Q: The target is a DUF3892 family protein, with this sequence: MSKWPDYVITAVRYDGDTIERVRVYEGDGEQLTDRQTRSRTAVMLSLFVQRDYCTAYQDGNGEWRKGADVETVDVDGTTYIRTDGNDIASDDLGELPDF

The starting binder is an antibody Fv, numbered sequentially along each chain: VH: EVQLVQSGAEVKKPGESLKISCKGSGYTSTYGVFGWVRQMPGKGLEWMGLIILQVGATEYSPSFQGQVTISADKSITTAYLQWSSLKASDTAMYYCARSDNPRFFKYDSWGQGTLVTVSS VL: DIVMTQTPLSSPVTLGQPASISCRSSQSIADVKGDSFLSWLQQRPGQPPRLLIYEVSKRDSGVPDRFSGSGAGTDFTLKISRVEAEDVGVYYCMQSTYETSTFGGGTKVEIK

In silico complex, binder last:
């Protein structure tokens, strides 16, 4: 079982109630590589082709720790991106730094 | 069954606005990725951008960012391509294509094309 | 921007003979799981594009088995095992990323 899924979100920029962009690393099983920025549309497309995302945070030693799995939820016919699985009409990746 | 039907051919003058449409039928109305493709006379295919119908999110080719607007009305499974001010260089055939979830990277449905002619 | 380069530009082929079309990307188009979202389209004269092959080697429904796709990384190939009169047209490769797609320049297949 790999420590990291395909993509790992470490920062988020919102535009109102939805994601504008995220900062992402690629998960290479055991290490995080290739930091990049992805639009909300890019994240949605990845999830639709069944690529897995999680959030991550740095602990007191600067080591990356896995946060929560990223999922989609449908609320009244609109799809949102969330880590808590709640049927709330907004994106929410939990507590991540701004960038 | 499964179809994409585009709006009819247009003859316009430079500076005029235009909005063309691509309506899907036989699909689940709340899902899909619609892409727009330009083919200038005698030239190859150029990807212009896409819209994810479910959320209205768009992405554009860098060459077309700011040049056109892609939009949709998910209630009637229709995507749109719009110019605020046409140029003669916009003369081309425009195709829409659609992909169902989870096959967003599979454009298996193509419209018949909309010929846009822009001349003085 | 990922550039897709097709060769040859024109492929005149004797009826019943094979044709091979190459598509090369300027960088790897394999995602984190090693999947490449590379498609081959056919455009017959006067018609819209038609999907032949998706995900490198998978034939779309109704596509004859004389069409096959292969490749990995940056190098991809469409083969037509025995060209028929109805195969005349222009063939395009297309890569799809999370945000943008790009087409190759096209390869015209014609009967000589």
């Amino acid at each position: 079982m790999s420590k990291w899924p395909d993509y790992v979100i470490t920062a988020v920029r919102y535009d109102g109630d939805t994601i504008e962009r995220v900062r992402v690393y690629e998960g290479d099983g055991e290490q995080l590589t290739d930091r990049q920025t992805r639009s909300r549309t890019a994240v949605m497309l990845s999830l639709f082709v069944q690529r897995d995302y999680c959030t991550a945070y740095q602990d007191g030693n600067g080591e990356w720790r896995k946060g929560a799995d990223v999922e989609t939820v449908d609320v009244d016919g609109t799809t949102y991106i969330r880590t808590d699985g709640n049927d709330i009409a907004s994106d929410d990746l939990g507590e991540l730094p701004d960038f | 069954e499964v179809q994409l039907v585009q709006s009819g051919a247009e003859v316009k003058k430079p500076g005029e606005s235009l909005k063309i449409s691509c309506k899907g039928s036989g699909y689940t109305s709340t899902y899909g990725v619609f892409g727009w493709v330009r083919q200038m006379p005698g030239k190859g295919l150029e990807w212009m951008g896409l819209i994810i119908l479910q959320v209205g999110a768009t992405e554009y080719s860098p060459s077309f960012q700011g040049q056109v607007t892609i939009s949709a009305d998910k209630s009637i499974t229709t995507a749109y391509l719009q110019w605020s001010s046409l140029k003669a260089s916009d003369t081309a055939m425009y195709y829409c294509a659609r992909s169902d979830n989870p096959r967003f990277f599979k454009y298996d449905s193509w419209g018949q094309g909309t010929l846009v002619t822009v001349s003085s | 921007d990922i550039v897709m380069t097709q060769t040859p530009l024109s492929s005149p082929v004797t009826l019943g003979q094979p044709a091979s079309i190459s598509c090369r990307s300027s960088q790897s188009i394999a995602d984190v799981k090693g999947d490449s979202f590379l498609s081959w389209l056919q455009q017959r004269p006067g018609q819209p594009p038609r999907l032949l092959i998706y995900e490198v080697s998978k034939r779309d429904s109704g596509v004859p088995d004389r069409f096959s796709g292969s490749g990995a990384g940056t190098d991809f190939t469409l083969k037509i095992s025995r060209v028929e009169a109805e195969d005349v047209g222009v063939y395009y490769c297309m890569q799809s990323t999370y945000e943008t797609s790009t087409f190759g320049g096209g390869t015209k297949v014609e009967i000589k």

What is the site like?

A: It centres on a target helix bearing Arg40, Thr41, Met44, Leu45, Phe48 and Val49, flanked by Asp6, Tyr7, Glu26 and Arg51 and by the stretch from Asp74 to Thr79. All structures and outcomes here are predictions, with no affinity measurements behind them.

Q: After light tyrosine 98 to threonine, does the antibody bind more or less avidly?

A: Apparently neither; predicted binding is about the same. Tyrosine only grazes target Arg38, and threonine only grazes target Leu45, so little seems at stake. The start remains the baseline, the best design so far.

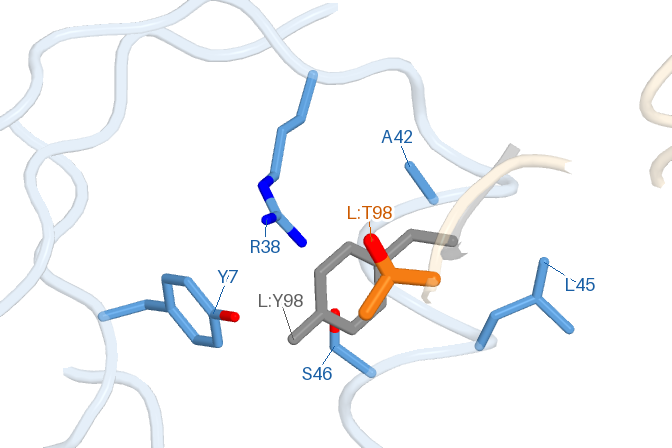
Light tyrosine 98 to threonine near target Arg38 and Leu45, with the old side chain gray, the new orange and target residues blue. Throughout, dashed lines are the polar contacts of just the one model drawn; the description keeps to bonds found in a majority of the models.

Q: Should heavy glutamine 54 to asparagine go into affinity maturation?

A: Yes; it is predicted to boost binding, and joins the baseline. Glutamine merely brushes the target, whereas asparagine makes a backbone-to-backbone hydrogen bond with target Thr79. The shorter side chain may let CDR-H2 settle against that strand.

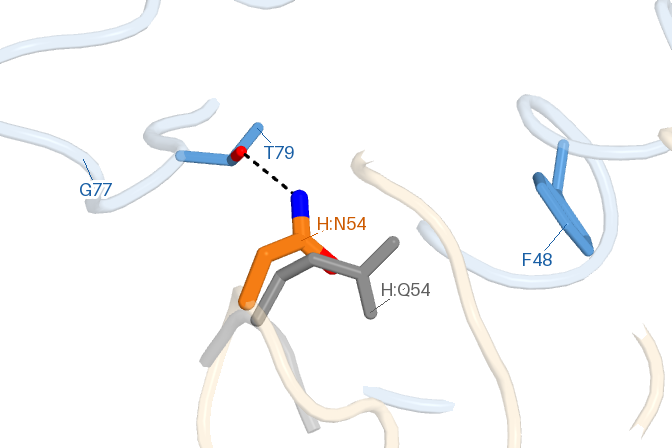
Heavy glutamine 54 to asparagine, with target Phe48, Gly77 and Thr79.

Q: Is light valine 32 to tyrosine predicted to strengthen or weaken binding?

A: To weaken it greatly. This CDR-L1 valine nestles against target Asp6, Tyr7 and Glu26, while the mutant cannot be placed reliably. The ring may be too bulky to sit as valine does.

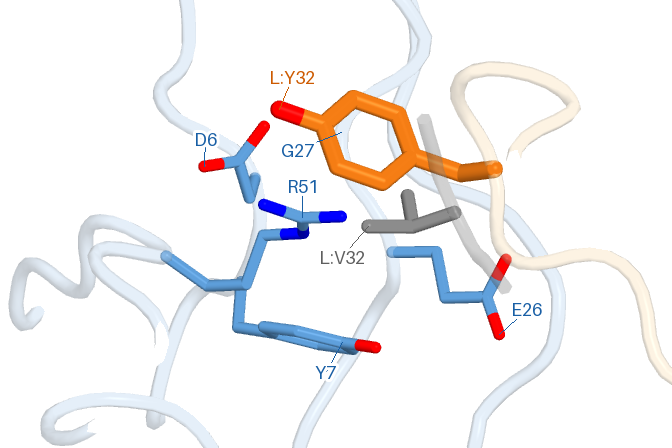
Light valine 32 to tyrosine, overlaid on the baseline pose, with target Asp6, Tyr7 and Glu26.

Q: Were the binder to carry heavy phenylalanine 104 to tyrosine, how would it fare?

A: Likely on par with the baseline. Phenylalanine only skims target Val49 here, and tyrosine finds no lasting contact, so the hydroxyl seems to add nothing. Phenylalanine stays.

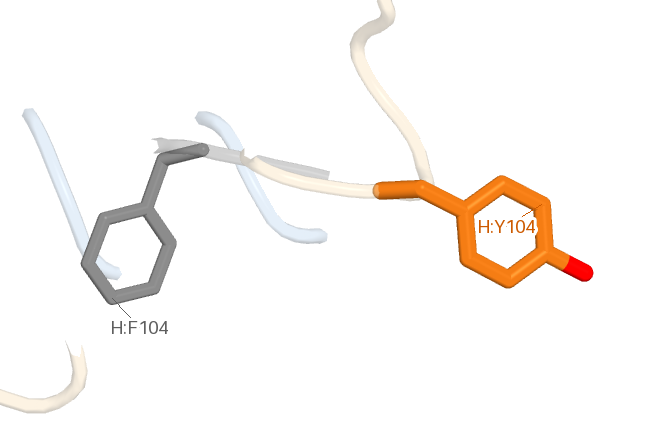
Heavy phenylalanine 104 to tyrosine, with the baseline overlaid on the mutant's pose.

Q: After heavy isoleucine 52 to leucine and threonine 58 to valine, is binding more or less avid?

A: Less avid, by prediction. Isoleucine rests on target Thr41 and Leu45, while leucine shifts to Met44, Leu45 and Phe48. Heavy position 58 also loses its backbone hydrogen bond to target Thr41. A looser hold on that threonine may be the cost, but neither edit can be singled out.

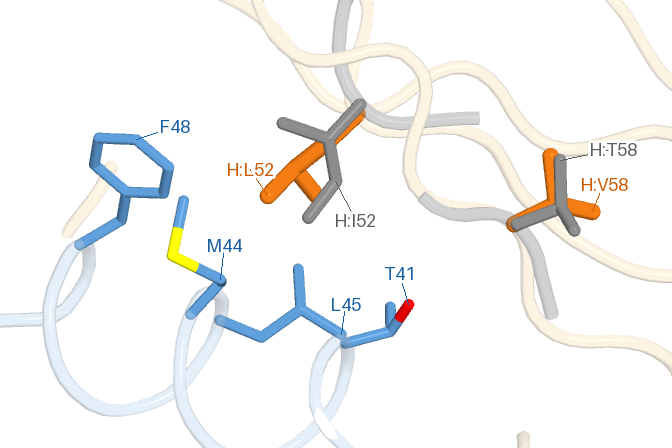
Heavy isoleucine 52 to leucine and threonine 58 to valine, with target Thr41, Met44, Leu45 and Phe48.

Q: Should light valine 32 to glutamate go forward?

A: No; it is predicted to undermine binding severely. No dependable pose emerges, but replacing a small hydrophobic group with a negative charge beside target Asp6 and Glu26 plausibly causes repulsion.

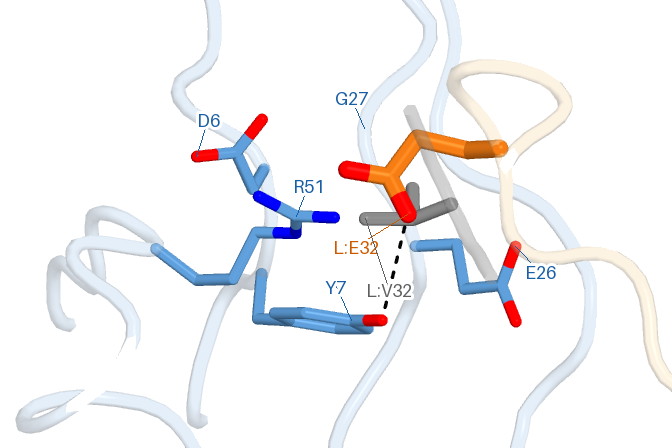
Light valine 32 to glutamate, with target Asp6, Tyr7 and Glu26.

Q: Do heavy asparagine 54 to tyrosine and glutamate 59 to glutamine together strengthen or weaken binding?

A: They are predicted to weaken it. Tyrosine loses the backbone bond to target Thr79, and heavy Val55 stops leaning on that residue. Glutamine keeps glutamate's hydrogen bond to target Ser39 and contact with Thr41. That suggests the trouble lies at heavy position 54, without isolating it.

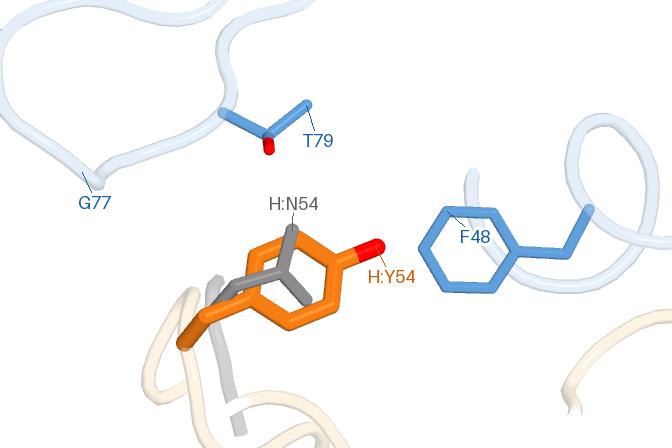
Heavy asparagine 54 to tyrosine, with target Phe48, Gly77 and Thr79.

Q: How would a mutant with light valine 32 to tyrosine and tyrosine 98 to isoleucine fare?

A: Likely far worse than the baseline, in which light Tyr98 lies against target Arg38 and Ala42. The mutant's placement is too uncertain to read contacts from. Tyrosine at light 32 is very damaging alone, so isoleucine's share is unknown.

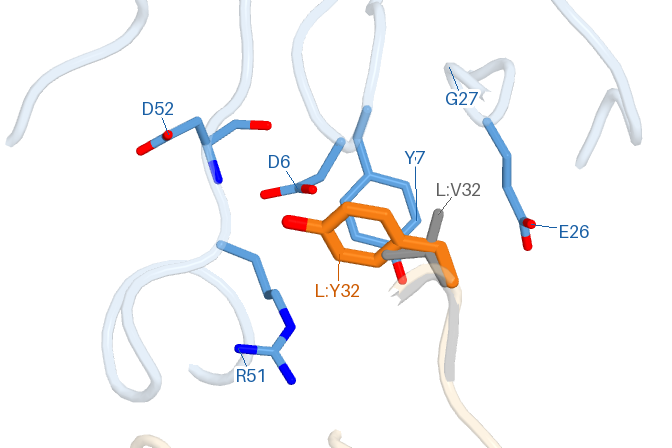
Light valine 32 to tyrosine, overlaid on the baseline pose, with target Asp6, Tyr7, Glu26 and Arg51.

Q: After heavy alanine 57 to serine and proline 102 to arginine, does it bind more or less avidly?

A: More avidly, the predictions suggest, and both edits join the baseline. Serine keeps alanine's contact with target Thr41 and adds a hydrogen bond to Arg40. Arginine gives up proline's backbone bond to target Val49 and just brushes Phe48. The serine hydroxyl is a plausible contributor, but the gain belongs to the pair.

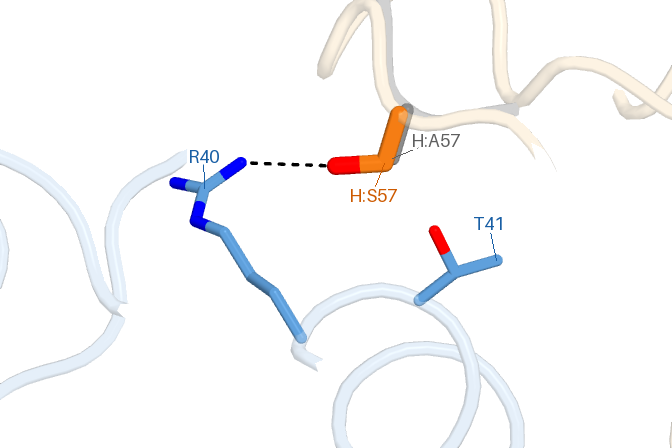
Heavy alanine 57 to serine, with target Arg40 and Thr41.

Q: Should heavy valine 55 to alanine go into the maturation round?

A: Yes; it boosts predicted binding and is kept. Alanine still touches target Met44, and its backbone now hydrogen-bonds to Arg40, perhaps because a smaller side chain lets the loop approach. Heavy Tyr31 also meets target Asp74, though heavy Asn54 loses a hydrogen bond to target Thr79.

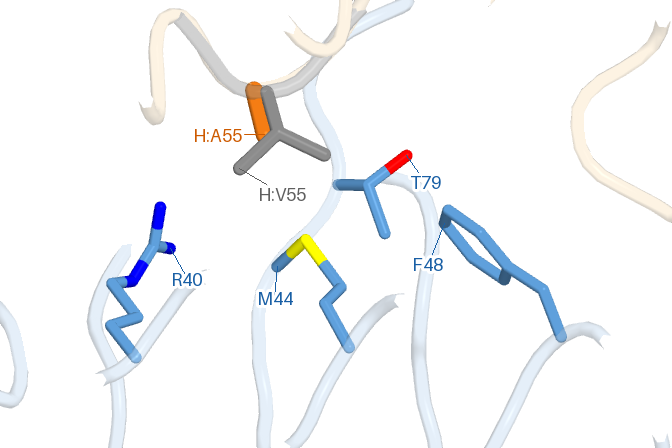
Heavy valine 55 to alanine, with target Arg40, Met44 and Thr79.

Q: Does heavy asparagine 101 to methionine, with light valine 32 to tyrosine, strengthen or weaken binding?

A: It is predicted to weaken it. Methionine lies against target Phe48 as asparagine does. Tyrosine can be placed this time, hydrogen-bonding to target Asp6 and touching Arg51, but valine's contact with Tyr7 goes. Light Phe37 leaves target Val49, heavy Val33 leaves target Leu45, and light Glu99 loses a salt bridge to target Arg38. Accommodating the ring may disturb the wider interface.

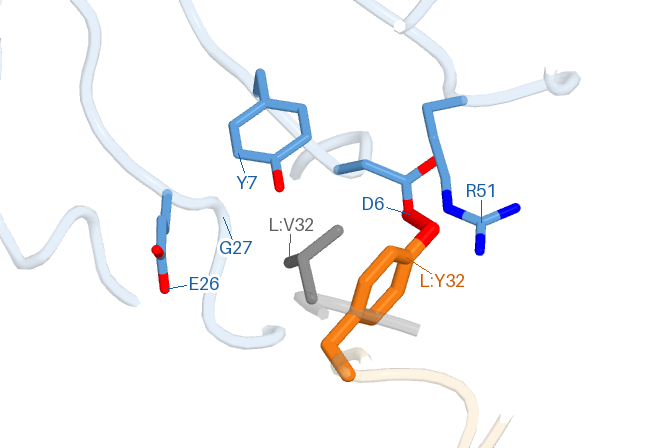
Light valine 32 to tyrosine, with target Asp6, Tyr7 and Arg51.

Q: Were the binder to carry heavy phenylalanine 105 to tyrosine, how would it fare?

A: Likely better, so this becomes the baseline. Both rings sit against target Val49 and no new bond appears, so the contacts leave the predicted gain unexplained.

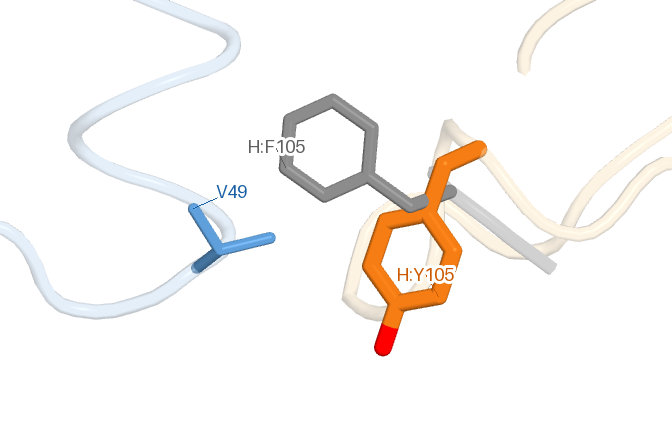
Heavy phenylalanine 105 to tyrosine, with target Val49.

Q: After heavy isoleucine 52 to tyrosine and light aspartate 35 to glutamate, is binding more or less avid?

A: Far less avid, as modelled. Either acid forms a salt bridge with target Arg51. But isoleucine spans target Thr41, Met44, Leu45 and Phe48, whereas tyrosine keeps only Met44 and Phe48. Heavy Ala55 and Ser57 also lose their bonds to target Arg40, although bonds form to Thr41 and Ser39. The ring may displace CDR-H2, but the edits are not separated.

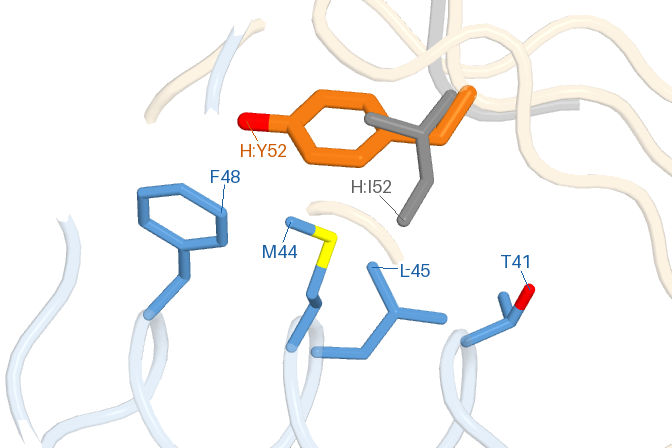
Heavy isoleucine 52 to tyrosine, with target Thr41, Met44, Leu45 and Phe48.

Q: Should heavy serine 57 to glutamate go forward?

A: No; predicted binding falls sharply. Glutamate replaces serine's hydrogen bond to target Arg40 with a salt bridge and hydrogen-bonds to Thr41, while heavy Ala55 loses its backbone bond to target Arg40. These contacts hardly explain such a drop; fitting a long, charged side chain here may be costly.

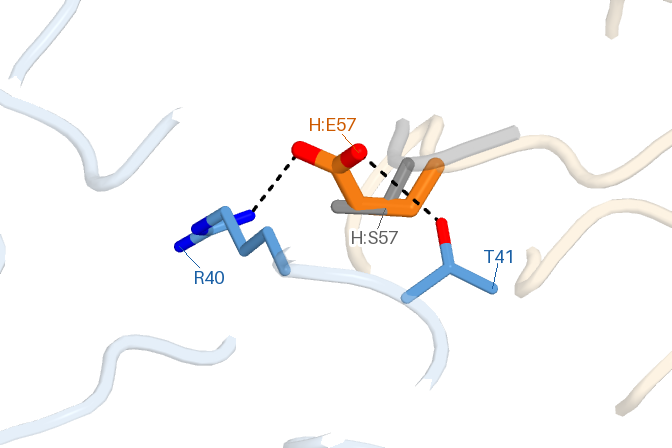
Heavy serine 57 to glutamate, with target Arg40 and Thr41.

Q: Is heavy asparagine 101 to alanine expected to strengthen or weaken binding?

A: Neither; predicted binding stays about the same, and asparagine remains. Both residues touch target Phe48, so the amide seems dispensable. Heavy Ala55 loses its bond to target Arg40 here too, suggesting that this loss alone is tolerable.

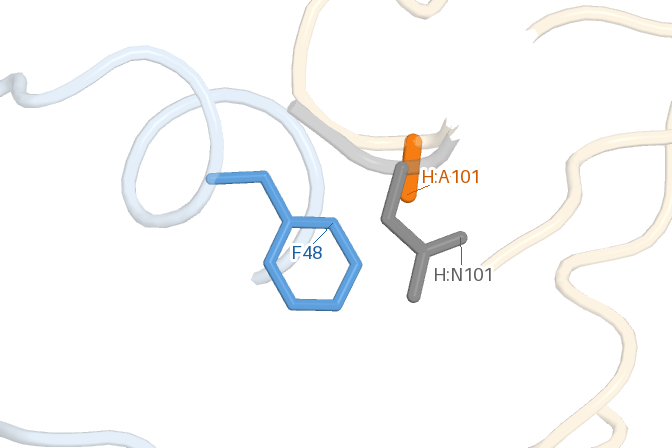
Heavy asparagine 101 to alanine, with target Phe48.

Q: Which design is best overall?

A: The one with heavy Asn54, Ala55, Ser57, Arg102 and Tyr105 and an unchanged light chain. It is predicted to bind far better than the start, with a confidently modelled interface. Its sequence is: VH: EVQLVQSGAEVKKPGESLKISCKGSGYTSTYGVFGWVRQMPGKGLEWMGLIILNAGSTEYSPSFQGQVTISADKSITTAYLQWSSLKASDTAMYYCARSDNRRFYKYDSWGQGTLVTVSS VL: DIVMTQTPLSSPVTLGQPASISCRSSQSIADVKGDSFLSWLQQRPGQPPRLLIYEVSKRDSGVPDRFSGSGAGTDFTLKISRVEAEDVGVYYCMQSTYETSTFGGGTKVEIK

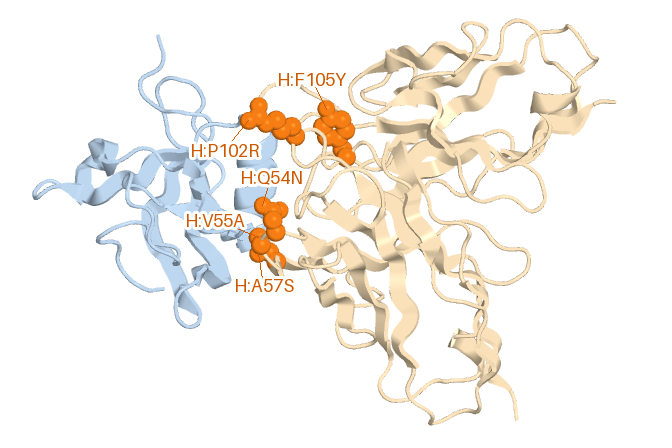
The final complex, with the target pale blue, the binder pale orange and side chains that differ from the start as orange spheres.

Q: What does this target want from a binder?

A: The predictions favor a compact CDR-H2: heavy Ile52 across the target helix, heavy Asn54 pairing with the backbone of target Thr79, and small heavy Ala55 and Ser57 beside target Arg40. Heavy Thr58 and Glu59 hydrogen-bond to target Thr41 and Ser39. In CDR-H3, aromatics at heavy 104 and 105 cover target Leu45 and Val49, with tyrosine preferred at 105.

On the light chain, they favor small, hydrophobic Val32, with light Asp31 and Asp35 pairing with target Arg51 and light Lys33 with target Asp6. They disfavor tyrosine or glutamate at light 32 and glutamate at heavy 57, despite its salt bridge. On the evidence of paired edits only, they also disfavor leucine or tyrosine at heavy 52 and tyrosine at heavy 54.